A nanobody against a DUF4398 domain-containing protein

The surface that this nanobody covered was a largely helical patch on a DUF4398 domain-containing protein from Pseudomonadaceae, where leucines and valines lay among polar and charged side chains. All the structures and outcomes here were computed, so experiments might tell a different story.

The target sequence was: MGCTSADPAPTAQMELSEQALAQAQTIVGDTPSVLLEAAVHKLVLAREKMAQRDFRAARMLAEQAELDARLAEVRVINEKQGLAITQLNRQIKSVRRELESLQ

The starting nanobody was: QVQLVESGGGLVQAGGSLRLSCAASRRTSGILFIAWFRQAPGKEREFVAKIVKIIDRTTYGDSVKGRFTISRDKGKNTVYLQMDSLKPEDTAVYYCAAAGGFSGTDTERGYVYWGQGTQVTVSS

Co-folded model of the target and the binder:
Amino acid sequence: MGCTSADPAPTAQMELSEQALAQAQTIVGDTPSVLLEAAVHKLVLAREKMAQRDFRAARMLAEQAELDARLAEVRVINEKQGLAITQLNRQIKSVRRELESLQ
Amino acid sequence: QVQLVESGGGLVQAGGSLRLSCAASRRTSGILFIAWFRQAPGKEREFVAKIVKIIDRTTYGDSVKGRFTISRDKGKNTVYLQMDSLKPEDTAVYYCAAAGGFSGTDTERGYVYWGQGTQVTVSS
């Protein structure tokens, strides 16, 4: 169990995490997001760990950054979908009232 | 499209101070880093400072640490470079730049959007 110094550089995970962050930033936009801020912070730290050759820490931080970014994205998407459902329900009620008035 | 416009350059005596501004267009949602670079005549463009837009984390070039401060005004999409204790070797054209990704952000190659630059001249 003493081979942590032999961990390979997590270049694939770093790329995935950077890509996930870019996608999340596009979707979240200027909306405040604690999860997006956490993702950015963790990816900054992951890159510092890469420079120090601390690849286990870099991998863990990058994985956490990806998860935070994807969750930030999903929360914004869910919020937008909830607003759309609310608007549709108002339209349905309006149509129902019109149909009832023809009786 | 992001447009960057620098201002605040000028002539100042050694030991003095200047504050540069970089105003960005309204559409900055794809931008993660905003940075300052400088280029003296006959020299390569040099990294001065950067700020991570979302978390306001700052990084400085070795030649300016302790003398320059980068900051951001969230409400105005504006980034500032406060330059104190100026030296003649700080004389250069200062450029604002922006990047949407993490790769190469300590070098000019990592930045996609650039302003036209503002001249800073420090006289002895």

We will number residues sequentially along each chain, without an antibody numbering scheme. At the start, Ser29 and Leu32 in the binder's CDR1 loop met target Gln25. In CDR2, Ile54 and Ile55 rested on the target stretch from Leu36 to His41, while Arg57 reached target Val44 and Glu48. From CDR3, Phe102 lay against target Glu18, Leu21, Leu43, Val44 and Arg47. Each mutant was built on, and compared with, the best design up to that point, which we will call the baseline.

1. Following L32F in CDR1 and R57L in CDR2, the complex was predicted to be far more stable. Leu32 had touched only target Gln25, whereas the larger phenyl ring also reached Leu21, Ala22 and Val40. Nearby, binder Ser29 gained hydrogen bonds to the target's Thr26 and Ala22 backbone, and the backbone of binder Gly30 bonded to target Gln25. Leu57 gave up the salt bridge to target Glu48 and only grazed Val44. Burying the ring probably outweighed that loss, although the mutations were not tested separately. Both entered the baseline.

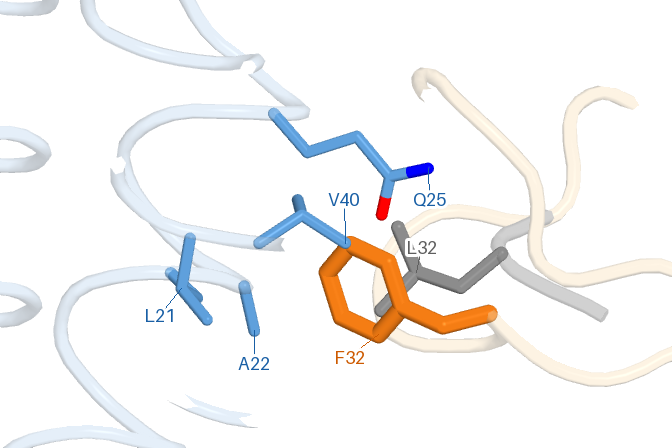
L32F is shown beside target Leu21, Ala22, Gln25 and Val40, with the old side chain gray, the new one orange and target residues blue. The close-ups each come from a single predicted structure, whose polar contacts are dashed; a bond that most other predictions lack is treated as absent in the text.

2. Introduced into this binder, F32D and T105W were a major setback for predicted binding. The mutant could not be placed reliably on the target. Aspartate put a short, charged group where Phe32 had covered target Leu21 and Val40, a likely mismatch. However, bulky tryptophan may also have disturbed CDR3, where Thr105 had just brushed target Arg47.

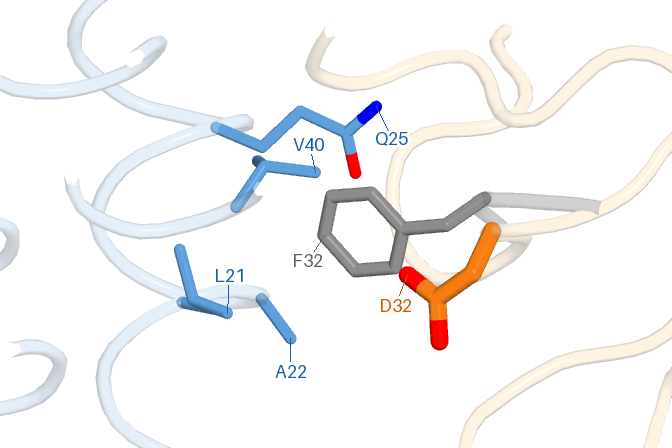
F32D is laid onto the earlier pose, with target Leu21, Ala22, Gln25 and Val40.

3. For the mutant with F33L and S103E, predicted affinity stayed about level with the baseline. Both original residues had only skimmed target Arg47. Leu33 made no lasting contact, while Glu103 lay against that arginine and formed a salt bridge. Meanwhile, the binder lost backbone hydrogen bonds from Gly30 to target Gln25, and from Phe102 and Gly104 to target Arg47. The gains and losses may have cancelled, and neither mutation was kept.

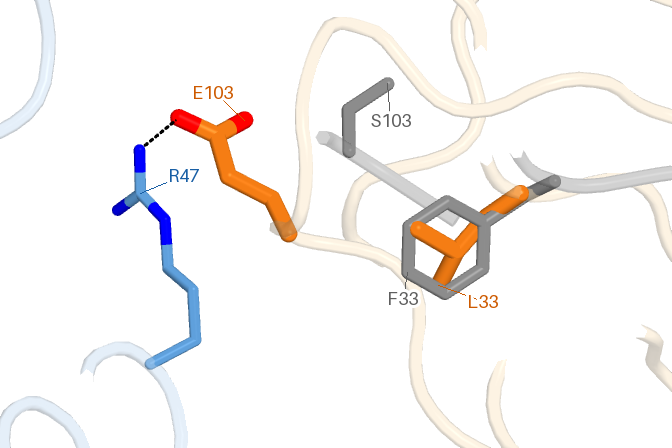
S103E and F33L are shown with target Arg47.

4. With F32Y in place, the binder fell far short of the baseline in the predictions. Tyrosine hydrogen-bonded to the backbone of target Leu21 and Ala22, but of the old ring's packing partners it retained only Leu21. Binder Ser29 also lost its bond to target Ala22, as did Gly104 to target Arg47. This mutation added just a hydroxyl, which suggested that accommodating a polar tip cost more in fit than its bonds repaid. Phe32 stayed.

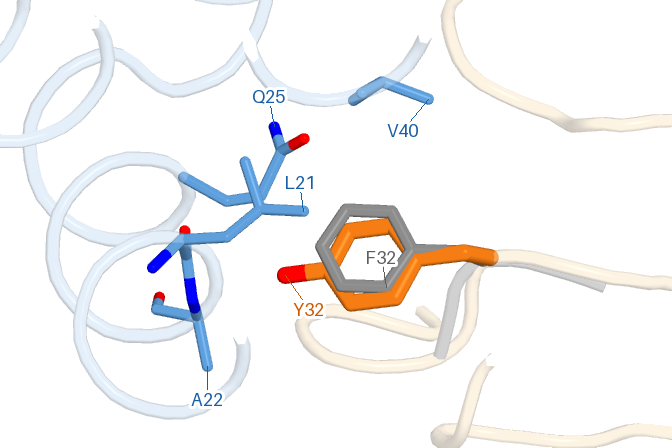
F32Y is shown with target Leu21, Ala22, Gln25 and Val40.

5. Following S29H and F32L, the modelled complex was much less stable, and its arrangement became uncertain. Histidine replaced a small serine that had bonded to target Ala22 and Thr26, and leucine took away the ring that had spanned target Leu21 and Val40. Either crowding or reduced packing could have been responsible, and both mutations were dropped.

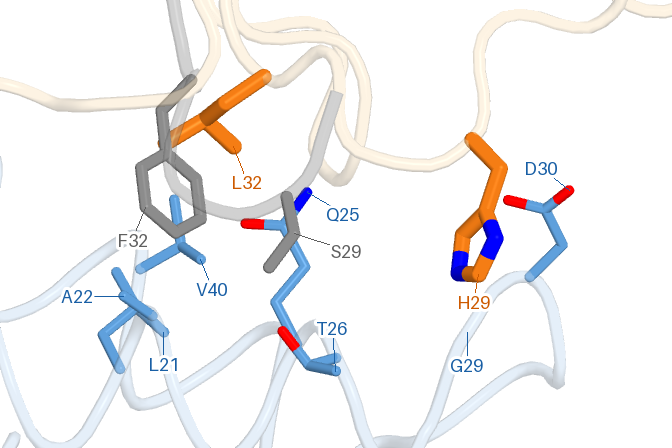
F32L and S29H appear with target residues including Leu21, Ala22, Gln25, Thr26 and Val40.

6. Introduced together, G30M and F102L were a severe blow to predicted binding, leaving no dependable pose. Gly30 had bonded through its backbone to target Gln25, and methionine may have disfavored that loop shape. Leucine, though hydrophobic, offered less surface than Phe102 had spread across target Glu18, Leu21, Leu43 and Arg47. The baseline stood.

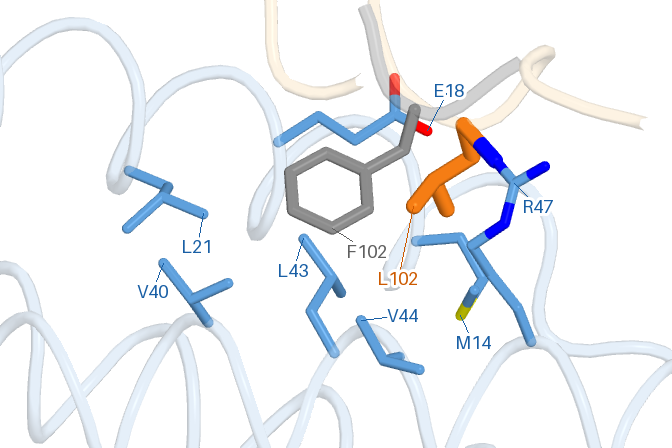
F102L appears with target residues including Glu18, Leu21, Leu43 and Arg47.

7. For the F102Y and S103A mutant, computed affinity fell relative to the baseline. Tyr102 left target Leu21 and Leu43 and lay against Thr11, Met14, Glu18 and Met50, with backbone hydrogen bonds to Glu18 and Arg47. Ala103, like the serine, hardly met target Arg47, and binder Gly104 lost its bond to that residue. The hydroxyl may have drawn the ring away from its hydrophobic seat. Neither mutation was carried forward.

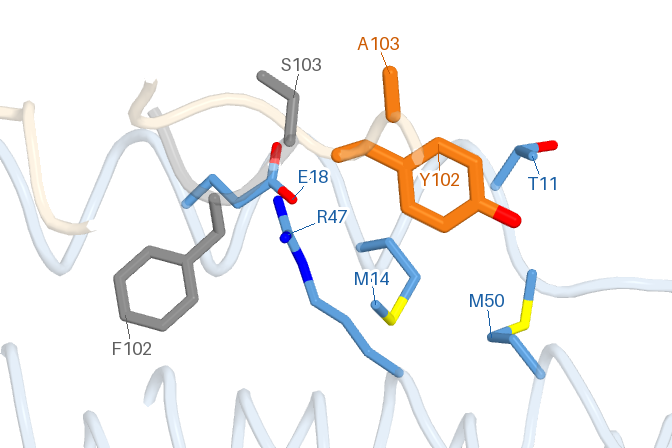
F102Y and S103A are shown with target Thr11, Met14, Glu18, Arg47 and Met50, the old binder laid onto the new pose.

8. With R27S and S103G in place, the binder was predicted to underperform the baseline badly, and no clear binding geometry emerged. The old contacts did not explain this, since Arg27 in CDR1 had no regular partner on the target and Ser103 only grazed target Arg47. Glycine might have made CDR3 too flexible. The pair was set aside.

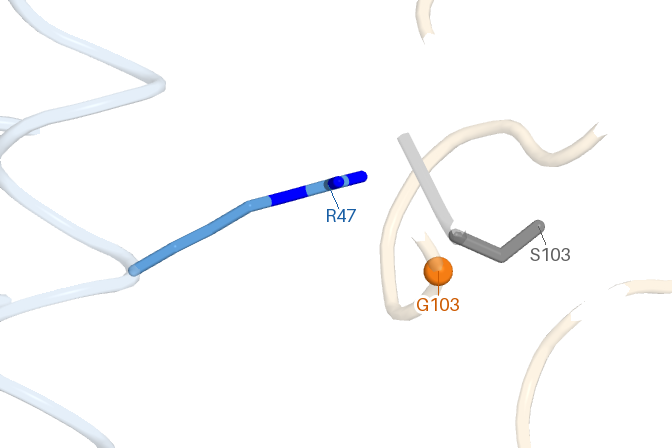
S103G is shown beside target Arg47.

9. Following G104D in CDR3, the complex was computed to be more stable. Gly104 had bonded through its backbone to target Arg47, yet Asp104 made no persistent contact. Binder Ser103 now hydrogen-bonded to that arginine, while the Phe102 backbone let go of it, and binder Ser29 lost its bond to target Ala22. These contacts gave no obvious reason for the gain, so the effect may have come through loop shape. Asp104 joined the baseline.

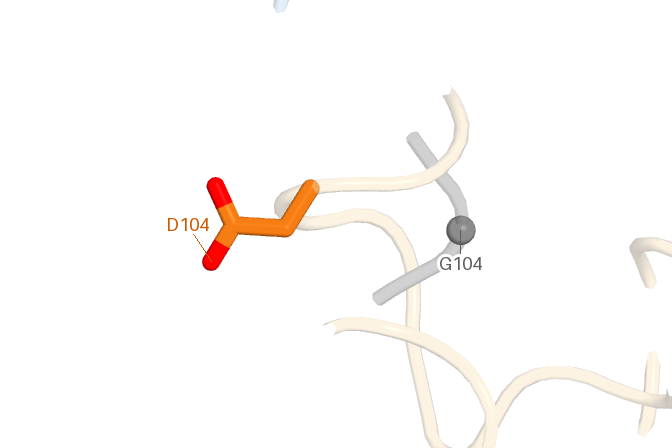
G104D is shown with the old binder laid onto the new pose and no target residue near enough to draw.

10. Introduced into CDR2, K53A and L57N were roughly neutral for predicted binding. Lys53 had lightly touched target Gln25 and Val40, and alanine still brushed Val40. Asn57 lost the leucine's faint contact with target Val44, and binder Val52 stopped packing there too. Neither replaced side chain seemed to have contributed much, and the baseline was unchanged.

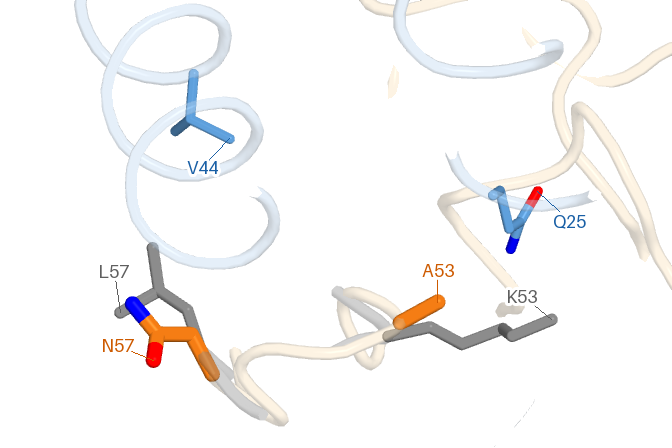
K53A and L57N are shown with target Gln25 and Val44.

11. For the K53R and I54F mutant, predicted affinity rose above the baseline. Where lysine had made only glancing contacts, Arg53 formed a salt bridge with Asp30 in a target loop. Phe54 traded the isoleucine's contacts with target Leu36, Glu37 and Val40 for packing against Gln25. Arginine's broad charged group suits a carboxylate, and a flat ring can lie along a glutamine, so either or both may have helped. This mutant became the baseline.

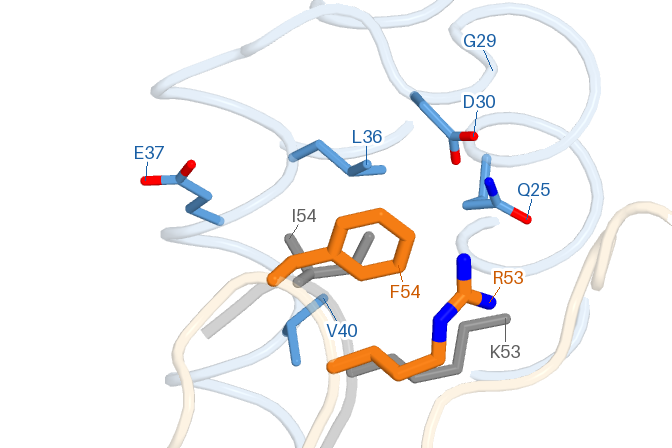
I54F and K53R appear with target residues including Gln25, Asp30, Leu36, Glu37 and Val40.

12. With I55L and F102V in place, the binder trailed far behind the baseline in the predictions and had no trustworthy pose. Valine was probably too short to replace Phe102 among target Leu21, Leu43 and Val44. Leucine kept the size of Ile55 but changed its branching, which may have mattered against target Glu37, Val40 and His41. Neither was retained.

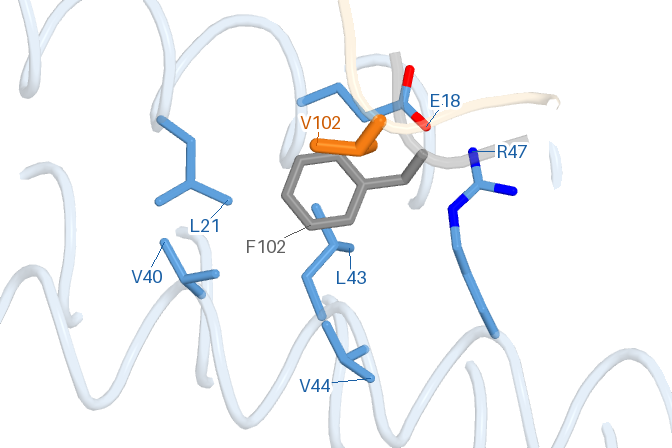
F102V is shown with target Glu18, Leu21, Val40, Leu43, Val44 and Arg47.

13. Following V52F and I55M, the predicted complex was far less stable, with the binder's position unresolved. Val52 had rested on target Val44, and Ile55 on the neighboring turns of that helix. Both replacements were hydrophobic, so the trouble may have been shape, with a bulky ring and a flexible chain replacing compact, branched residues. The baseline remained.

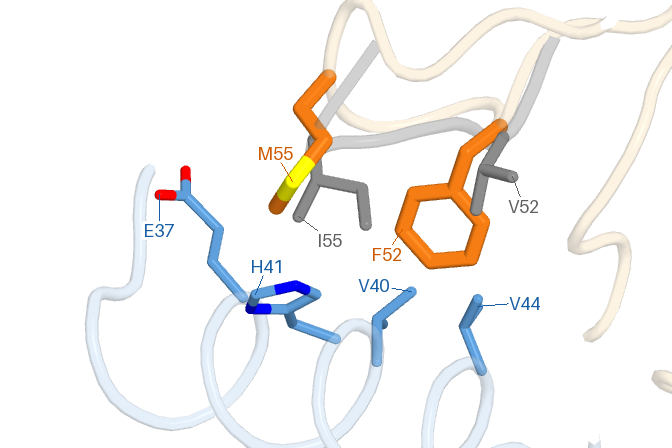
I55M and V52F are laid onto the earlier pose, with target Glu37, Val40, His41 and Val44.

14. Introduced into this binder, I55D and G101T were a large setback for modelled binding. Asp55 hydrogen-bonded to target His41 but lost the isoleucine's packing, and Thr101 lost the glycine's slight contact with target Glu18. The binder shifted, bringing its Phe33 onto target Val44 and moving its Phe54 from target Gln25 to Glu37 and Val40. Binder Phe32 left target Ala22, and the Arg53 salt bridge broke. A carboxylate near target Val40 and acidic Glu37 was a plausible cause, though not isolated. Both mutations were discarded.

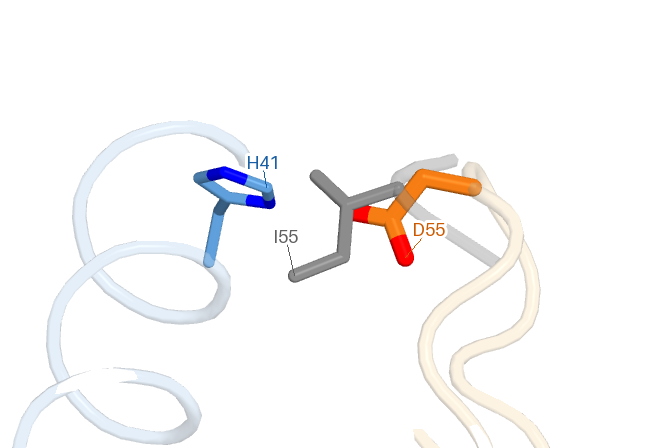
I55D is shown with target His41, the old binder laid onto the new pose.

15. For the F33Y and F102I mutant, expected affinity fell steeply, and no convincing pose was found. Phe33 had only skimmed target Val44, whereas Phe102 had made broad contact around target Leu21 and Leu43. Losing that ring was the likelier cause, consistent with the leucine and valine mutants, although each carried a second mutation. Both phenylalanines stayed.

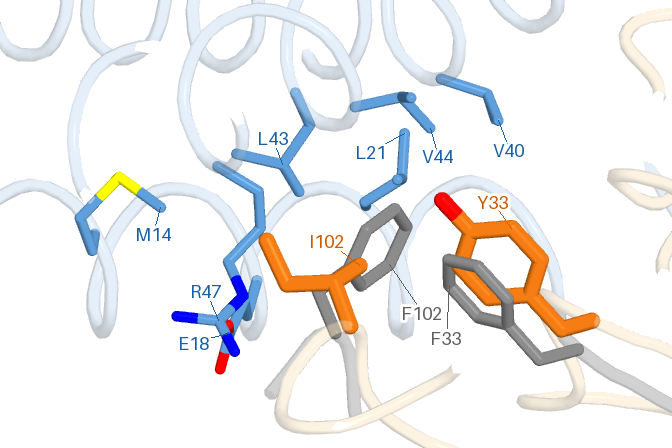
F102I and F33Y appear with target residues including Leu21, Leu43, Val44 and Arg47.

16. With F32T and V52L in place, the binder greatly underperformed the baseline in predicted binding, and its placement was doubtful. Small, polar threonine probably could not cover target Leu21, Ala22, Gln25 and Val40 as Phe32 had. Leucine may also have crowded target Val44, where valine had fitted. Neither mutation was adopted.

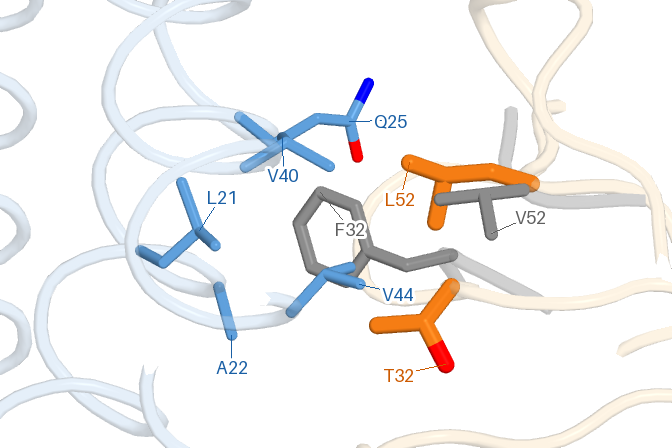
F32T and V52L are laid onto the earlier pose, with target Leu21, Ala22, Gln25, Val40 and Val44.

17. Following G30S and F33V, the computed complex was much less stable and lacked a well-defined pose. Gly30 had bonded to target Gln25, while Phe33 had made little contact. Both flanked binder Phe32, so restricting the glycine's backbone or removing the neighboring ring might have misaligned CDR1. The baseline was kept.

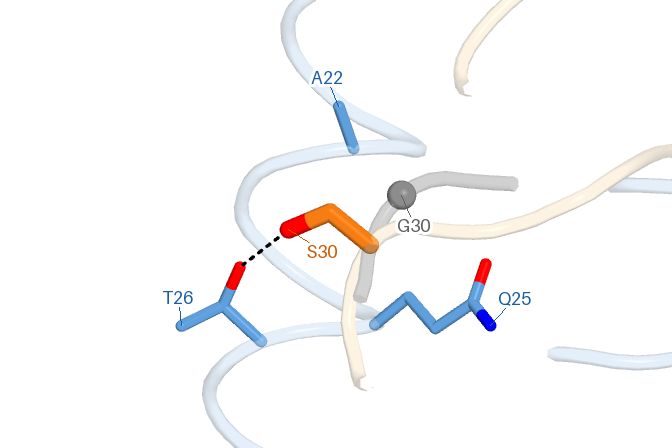
G30S is shown with target Ala22, Gln25 and Thr26.

The best design overall was mutant 11, carrying L32F, K53R, I54F, R57L and G104D. It was predicted to bind far better than the starting nanobody, and its interface was modelled with confidence.

Its sequence was: QVQLVESGGGLVQAGGSLRLSCAASRRTSGIFFIAWFRQAPGKEREFVAKIVRFIDLTTYGDSVKGRFTISRDKGKNTVYLQMDSLKPEDTAVYYCAAAGGFSDTDTERGYVYWGQGTQVTVSS

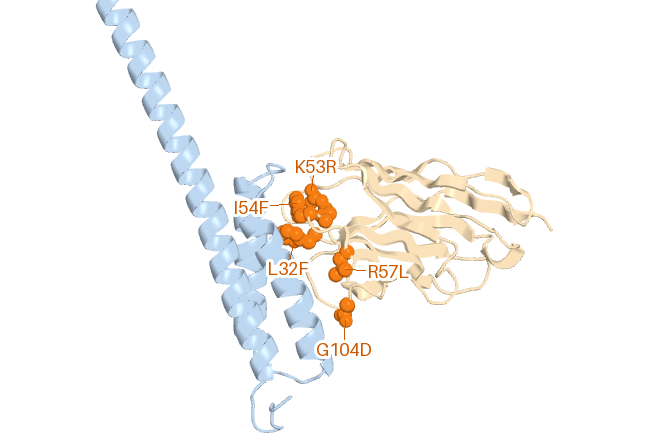
The whole final complex is shown with the target pale blue, the binder pale orange and side chains that differ from the start as orange spheres.

So what did this target want from a binder? The predictions favored phenylalanine at binder positions 32 and 102, covering the hydrophobic surface around target Leu21, Val40 and Leu43, with compact, branched Val52 and Ile55 along the target helix from Glu37 to Val44. Around that core, they favored Gly30 bonding to target Gln25, the pairing of Arg53 and Phe54 at target Asp30 and Gln25, and Ser103 bonding to target Arg47, perhaps helped by binder Asp104.

They argued against smaller or more polar replacements for the core rings, even tyrosine, and against added bulk at binder positions 30 and 52 or a change of shape or charge at 55. Most of those warnings came from paired mutations, so individual blame remained uncertain. Overall, new polar bonds did not make up for lost hydrophobic packing in the predicted core.